# Side-chain substitutions in a minibinder against ribonuclease VapC

The starting design was a helical minibinder of 86 residues that lay against a largely helical surface of its target, the ribonuclease VapC. All structures and binding effects described here were computed, and none was measured.

Target sequence: MTRFLLDTNVISDLFRGHAEVMAGFRRHAPQDLGISTLTVMEIEYGMERQPQARKKFGELWEGLQADLTLLPFEAPDARHTAQIRAALAAAGTPIGPFDLQLAGTARARRLTLITHNTAEFARVPDLKWQDWRTD

Starting binder sequence: GVRSELWGVLPGLNPNQQIALLISIARMIAILEKSGRPEPSDEAIAQLEELVRTLRAMAADPETTLEEVEAVLAEYERRLEAIVAR

This is the structural model for those sequences.
Amino acid sequence: MTRFLLDTNVISDLFRGHAEVMAGFRRHAPQDLGISTLTVMEIEYGMERQPQARKKFGELWEGLQADLTLLPFEAPDARHTAQIRAALAAAGTPIGPFDLQLAGTARARRLTLITHNTAEFARVPDLKWQDWRTD
Amino acid sequence: GVRSELWGVLPGLNPNQQIALLISIARMIAILEKSGRPEPSDEAIAQLEELVRTLRAMAADPETTLEEVEAVLAEYERRLEAIVAR
Repeated sequence: MTRFLLDTNVISDLFRGHAEVMAGFRRHAPQDLGISTLTVMEIEYGMERQPQARKKFGELWEGLQADLTLLPFEAPDARHTAQIRAALAAAGTPIGPFDLQLAGTARARRLTLITHNTAEFARVPDLKWQDWRTD
Repeated sequence: GVRSELWGVLPGLNPNQQIALLISIARMIAILEKSGRPEPSDEAIAQLEELVRTLRAMAADPETTLEEVEAVLAEYERRLEAIVAR
């Protein structure tokens, strides 16, 4: 059963060979790790802009998509995203729309979000998160 | 080429072993890039060819453990690091 949602930067860090991110992947079974369809969109967009990235990492990326759990953005995720957006707007501390959708998905599905962007996600009510780069 | 042969090992591995190989491939790409060479050296290619043979044998053996795959991958990562450092 999926327990973690990886943000896009975690996939990018894996491509760069980041030692602590690689250690995080090794600590968990692949079926415990999920990626959002939003992350798929971002990685695919990056490879469309930079064809050398697809040449270099395309096979690795295809293997990750086959082994990790893909998490589409669904109505419960959208409801949590809206709640988070409203709470952060009221507090005067908005975060980007993509980060809102990731936070909403993680919270709605009771997943721990894996991210290095801890300052922004720490502001989200009732969100579990971890940073593989530091701990 | 050697790169495509390494990717071709994946279907014979179970999912945990596949992830270990994918992570190691990312690491090996990073190691080889430190050399500054547009292509791997002949010595690095020879080590990668040996790794492919070893992994194919392991993939064919249903008793192969994740620990055994990880140990082989770590050994060849160290060998590549040593080659690149020269």

Helix 2 of the binder supplied most of the interface, presenting a nonpolar face of I19, L22, I23, A26 and I29. On the same helix, R27 rested on target M22 and E33 formed a salt bridge with target K56. Binder W7 reached the target from helix 1, and binder E77 from helix 4. Each variant was made from, and compared with, the best design so far, called the baseline.

## Variant 1: I29->V

Predicted binding was reduced by I29->V in binder helix 2. The isoleucine had rested against target K56 and F57, whereas the valine variant could not be placed on the target with confidence. Valine is one carbon smaller and may have fallen short of that surface. The starting design remained the baseline.

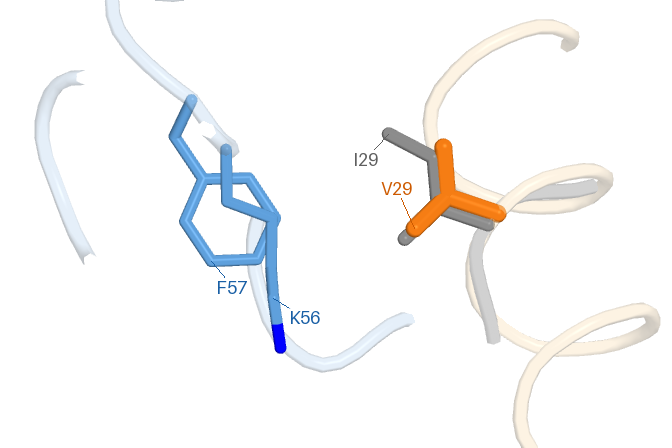
I29->V beside target K56 and F57, with the old side chain in gray, the new one in orange and target residues in blue. Here and below, any dashes link polar atoms that lie close in one sampled model; only those that persist from model to model count as bonds in the text.

## Variant 2: W7->R

The helix 1 mutation W7->R ranked worse and was dropped. Tryptophan had covered target E59 and L60 and made a hydrogen bond to E59. Arginine could in principle pair with that glutamate, but no reliable bound arrangement emerged. A flexible, charged chain was probably a poor replacement for an aromatic ring over L60.

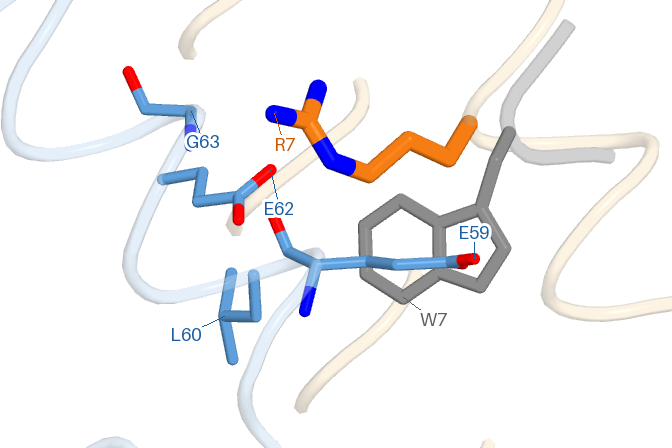
W7->R with target E59, L60, E62 and G63.

## Variant 3: I19->Y

With I19->Y in helix 2, predicted binding was greatly improved. Isoleucine had touched target P30 and D67. Tyrosine kept the P30 contact, lay against target F25 and formed a hydrogen bond to the F25 backbone. The site appeared to suit a longer side chain that combined a ring for packing with a polar tip. This variant became the baseline.

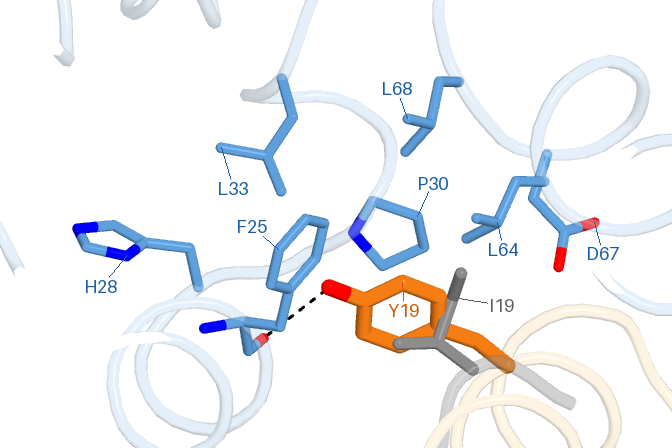
I19->Y among target residues including F25, P30, L33 and D67.

## Variant 4: E77->Q

E77->Q, in helix 4, was far inferior by the score. Glutamate had formed a salt bridge with target R26, while the neutral glutamine only grazed R26 and target M22. New hydrogen bonds, from binder S24 to target R26 and from binder R27 to the backbone of target G17, apparently did not make up for the lost charge pair. E77 was retained.

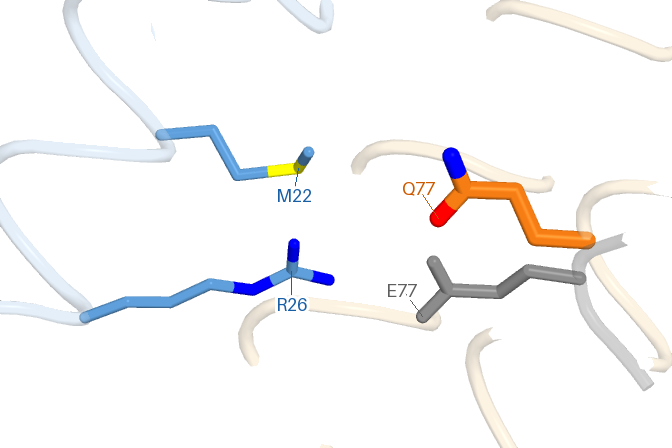
E77->Q next to target M22 and R26.

## Variant 5: L22->M

The variant carrying L22->M in helix 2 underperformed in silico. Leucine had sat against target L60 and G63, where the glycine leaves the helix surface open to close approach. Methionine contacted target G63 and D67 instead. Exchanging a nonpolar partner for an acidic one may have made the packing less favorable, and the baseline kept its leucine.

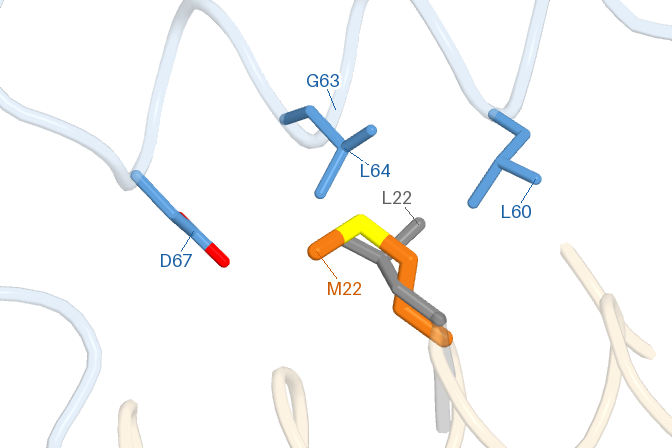
L22->M facing target L60, G63, L64 and D67.

## Variant 6: P15->R

P15->R, near the start of helix 2, outperformed the baseline in silico. Proline had made no consistent contact with the target. Arginine lay along target P30, Q31 and D67 and made a hydrogen bond to the D67 backbone. Binder Y19 also gained packing against target L33 and L68, along with a backbone hydrogen bond to D67. The long side chain seemed both to extend the interface and to help seat the tyrosine. R15 was carried forward with Y19.

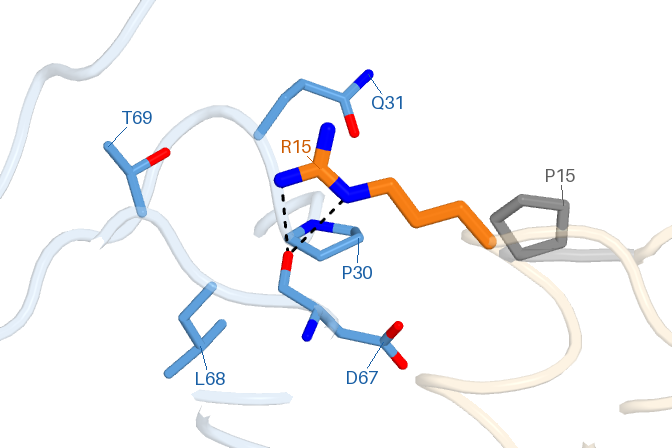
P15->R with target P30, Q31, D67, L68 and T69.

## Variant 7: N16->W

At the next position in helix 2, N16->W ranked far worse and was discarded. Asparagine had rested on target P30, but the tryptophan variant gave no dependable model of the complex. The large ring may have been too bulky to fit beside P30, although no contacts were available to confirm this.

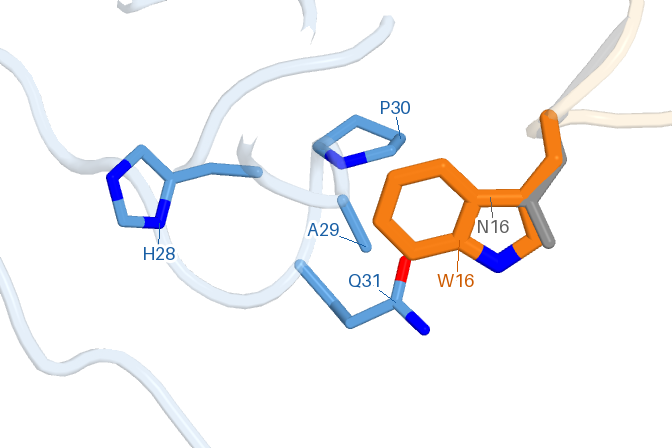
N16->W, laid onto the earlier design's pose, near target H28, A29, P30 and Q31.

## Variant 8: I23->E

Predicted binding was sharply reduced by I23->E in the middle of helix 2. Isoleucine had nestled among target L14, M22, F25 and R26, and with glutamate the binder's placement became uncertain. Burying a carboxylate in mostly nonpolar surroundings strips it of water, a cost that probably outweighed any attraction to R26. I23 stayed.

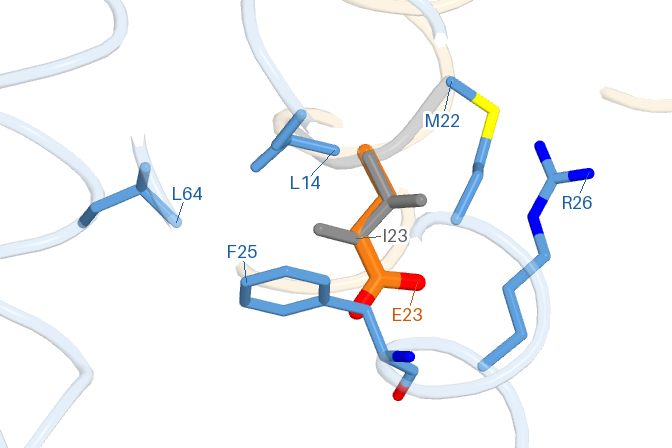
I23->E, superimposed on the earlier design's pose, with target L14, M22, F25, R26 and L64.

## Variant 9: Y19->G

The helix 2 mutation Y19->G underperformed by a wide margin in silico. Tyrosine had contacted target F25, P30, L33 and L68, with a hydrogen bond to the F25 backbone. The glycine variant yielded no trustworthy bound structure. Losing the side chain likely emptied this site, and the flexibility of glycine may also have loosened the helix. Y19 was kept.

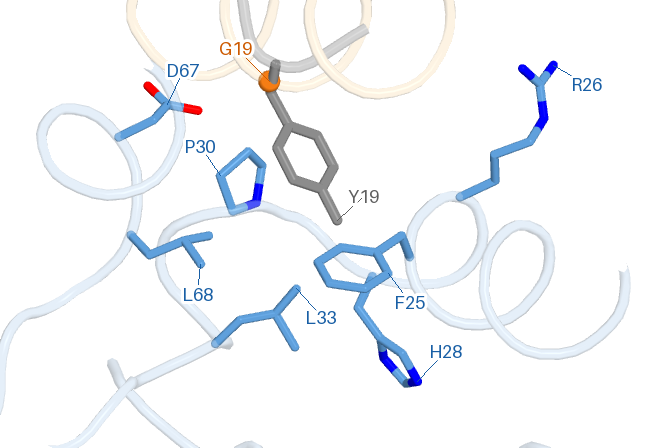
Y19->G among target residues including F25, P30, L33 and L68.

## Variant 10: Q18->F

By the score, Q18->F in helix 2 was far inferior to the baseline. Glutamine had only brushed target D67, whereas phenylalanine pressed against both D67 and target G63. Binder R15 gained a salt bridge to D67, and binder Y19 lost its backbone hydrogen bond to that residue. These contacts did not readily explain so large a drop, though a nonpolar ring may have been a poor neighbor for the aspartate. The mutation was set aside.

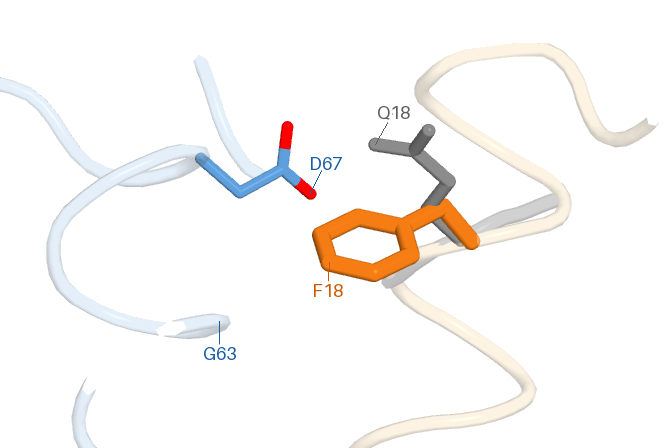
Q18->F beside target G63 and D67.

## Variant 11: N16->D

N16->D in helix 2 ranked worse, so asparagine remained. The amide side chain had lain against target P30, but aspartate made only glancing contact with target P30 and Q31. Because the two side chains are nearly the same size, the added charge or the loss of a hydrogen bond donor was a likelier cause than crowding.

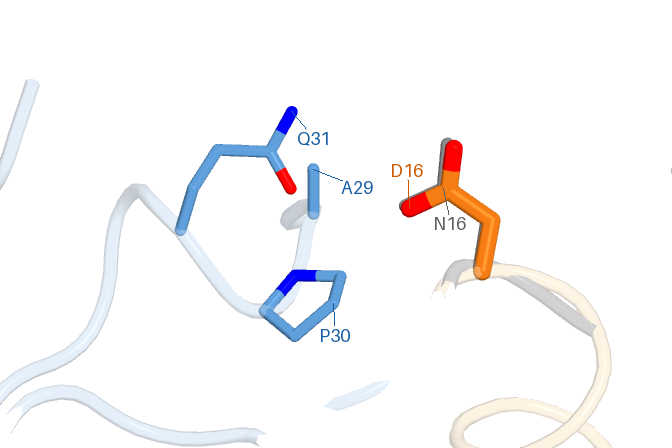
N16->D near target A29, P30 and Q31.

## Variant 12: E77->Q

Applied to the baseline that now included R15, the helix 4 mutation E77->Q reduced predicted binding. This time glutamine formed a hydrogen bond with target R26 in place of the salt bridge. The penalty was milder than before, but both backgrounds suggested that the arginine was better served by a charged partner. The baseline was unchanged.

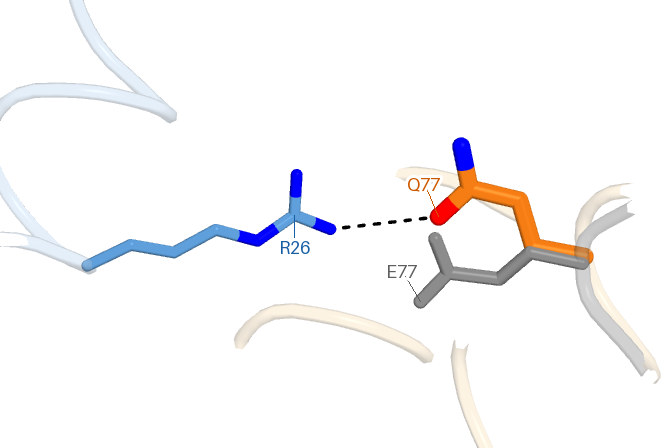
E77->Q opposite target R26.

## Variant 13: W7->Y

W7->Y in helix 1 was superior by the score. Like tryptophan, tyrosine covered target E59 and L60, but its hydrogen bond went to the L60 backbone instead of to E59. Elsewhere, binder Y19 lost its backbone hydrogen bond to target D67. Taken with the arginine variant, the result suggested that this site favored an aromatic ring, and that tyrosine placed its polar group more suitably. Y7 joined R15 and Y19 in the baseline.

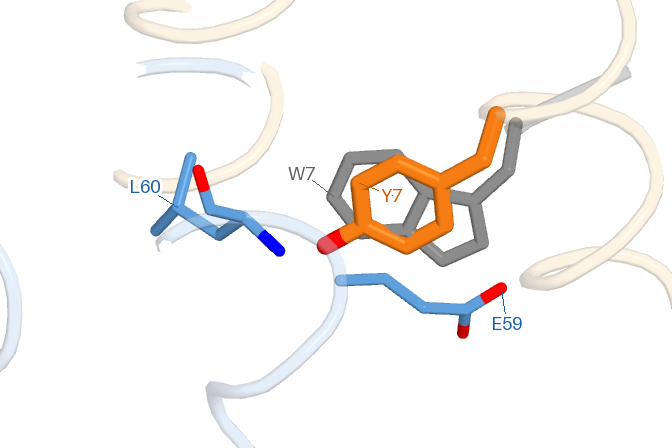
W7->Y against target E59 and L60.

## Variant 14: L22->I

The isomeric mutation L22->I in helix 2 underperformed in silico and was not kept. Isoleucine touched target L60, G63 and L64, just as leucine did in this baseline, so the differences lay elsewhere. Binder I25 and A26 gained contact with target L60, and binder Y19 regained its backbone hydrogen bond to target D67. However, binder I29 lost its packing against target F57, as did binder E33 against target K56. Branching close to the backbone may have shifted how the helix sat.

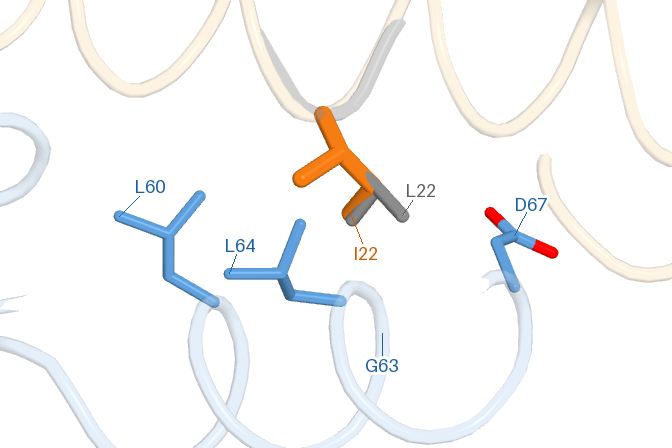
L22->I with target L60, G63, L64 and D67.

## Variant 15: A30->Y

Predicted binding was essentially unchanged by A30->Y in helix 2. Alanine had scarcely reached G17, in a target loop, and tyrosine settled against it. The position evidently had room for a ring, but this added contact seemed to contribute little. The baseline kept A30.

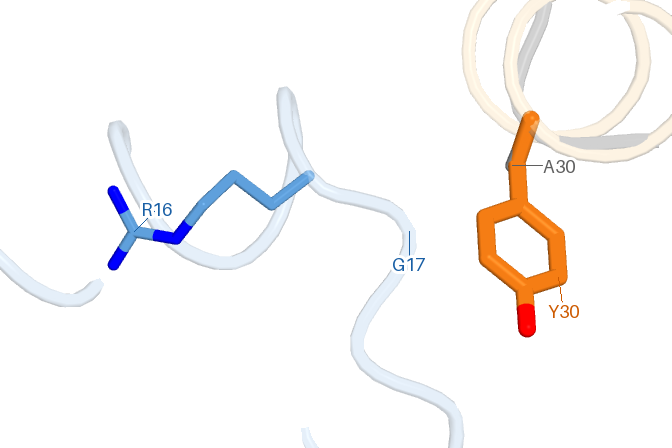
A30->Y beside target R16 and G17.

## Variant 16: R27->A

R27->A, also in helix 2, ranked about the same as the baseline. Both arginine and alanine lay against target M22, which suggested that the part of the side chain nearest the backbone was enough and the charged tip mattered little. R27 was left in place.

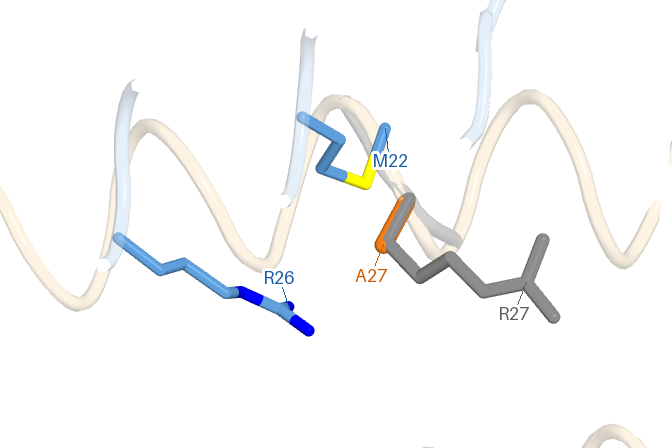
R27->A near target M22 and R26.

## Variant 17: L22->Y

With L22->Y in helix 2, predicted binding was greatly reduced. Tyrosine kept leucine's contacts with target L60 and G63 but exchanged target L64 for D67. Binder Y19 moved its packing from target L68 to L64 and regained its backbone hydrogen bond to D67, while binder I29 picked up target K56. The ring was probably too large for the site and disturbed its neighbor Y19. Leucine was retained.

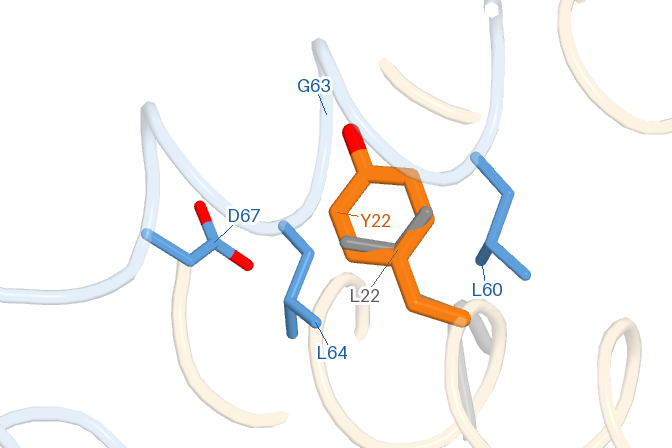
L22->Y facing target L60, G63, L64 and D67.

## The final design: W7->Y + P15->R + I19->Y

The best design overall was variant 13, which carried W7->Y + P15->R + I19->Y. It ranked far better than the starting design, and its interface was predicted with confidence.

Final binder sequence: GVRSELYGVLPGLNRNQQYALLISIARMIAILEKSGRPEPSDEAIAQLEELVRTLRAMAADPETTLEEVEAVLAEYERRLEAIVAR

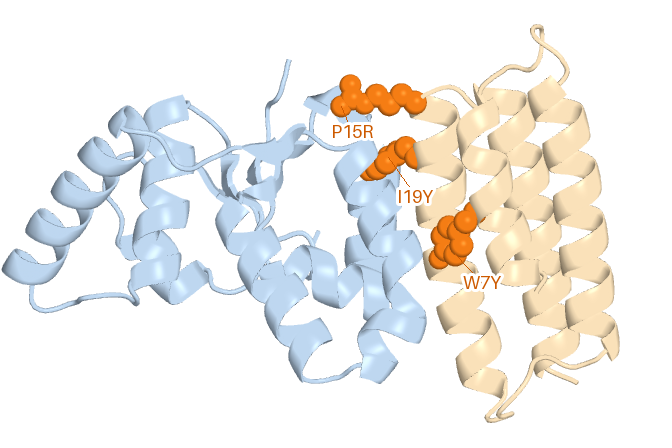
The whole final complex, with the target in pale blue, the binder in pale orange and the side chains from W7->Y + P15->R + I19->Y as orange spheres.

## What VapC favored in a binder

The predictions favored a closely fitted, largely nonpolar face on binder helix 2. Position 19 did best with tyrosine, which packed among target F25, P30, L33 and L68 and bonded to the F25 backbone. Isoleucine suited position 23, over target L14 and F25, and position 29, against target F57. At position 22, facing target L60, G63 and L64, leucine outranked methionine, isoleucine and tyrosine, so shape appeared to matter as well as hydrophobicity.

Around this core, the predictions favored tyrosine at binder position 7 and arginine at 15, each of which combined packing with a hydrogen bond to the target backbone. They also favored asparagine at 16, beside target P30 and Q31, and glutamate at 77, paired with target R26. Binder R3 and E33 engaged target K56 in the final model, but neither was varied. Binder positions 27 and 30 tolerated the mutations tried.

The changes to avoid, by these predictions, were charged side chains at binder positions 7, 16 and 23, large rings at 16, 18 and 22, trimming the side chains at 19 and 29, and neutralizing the charge at 77.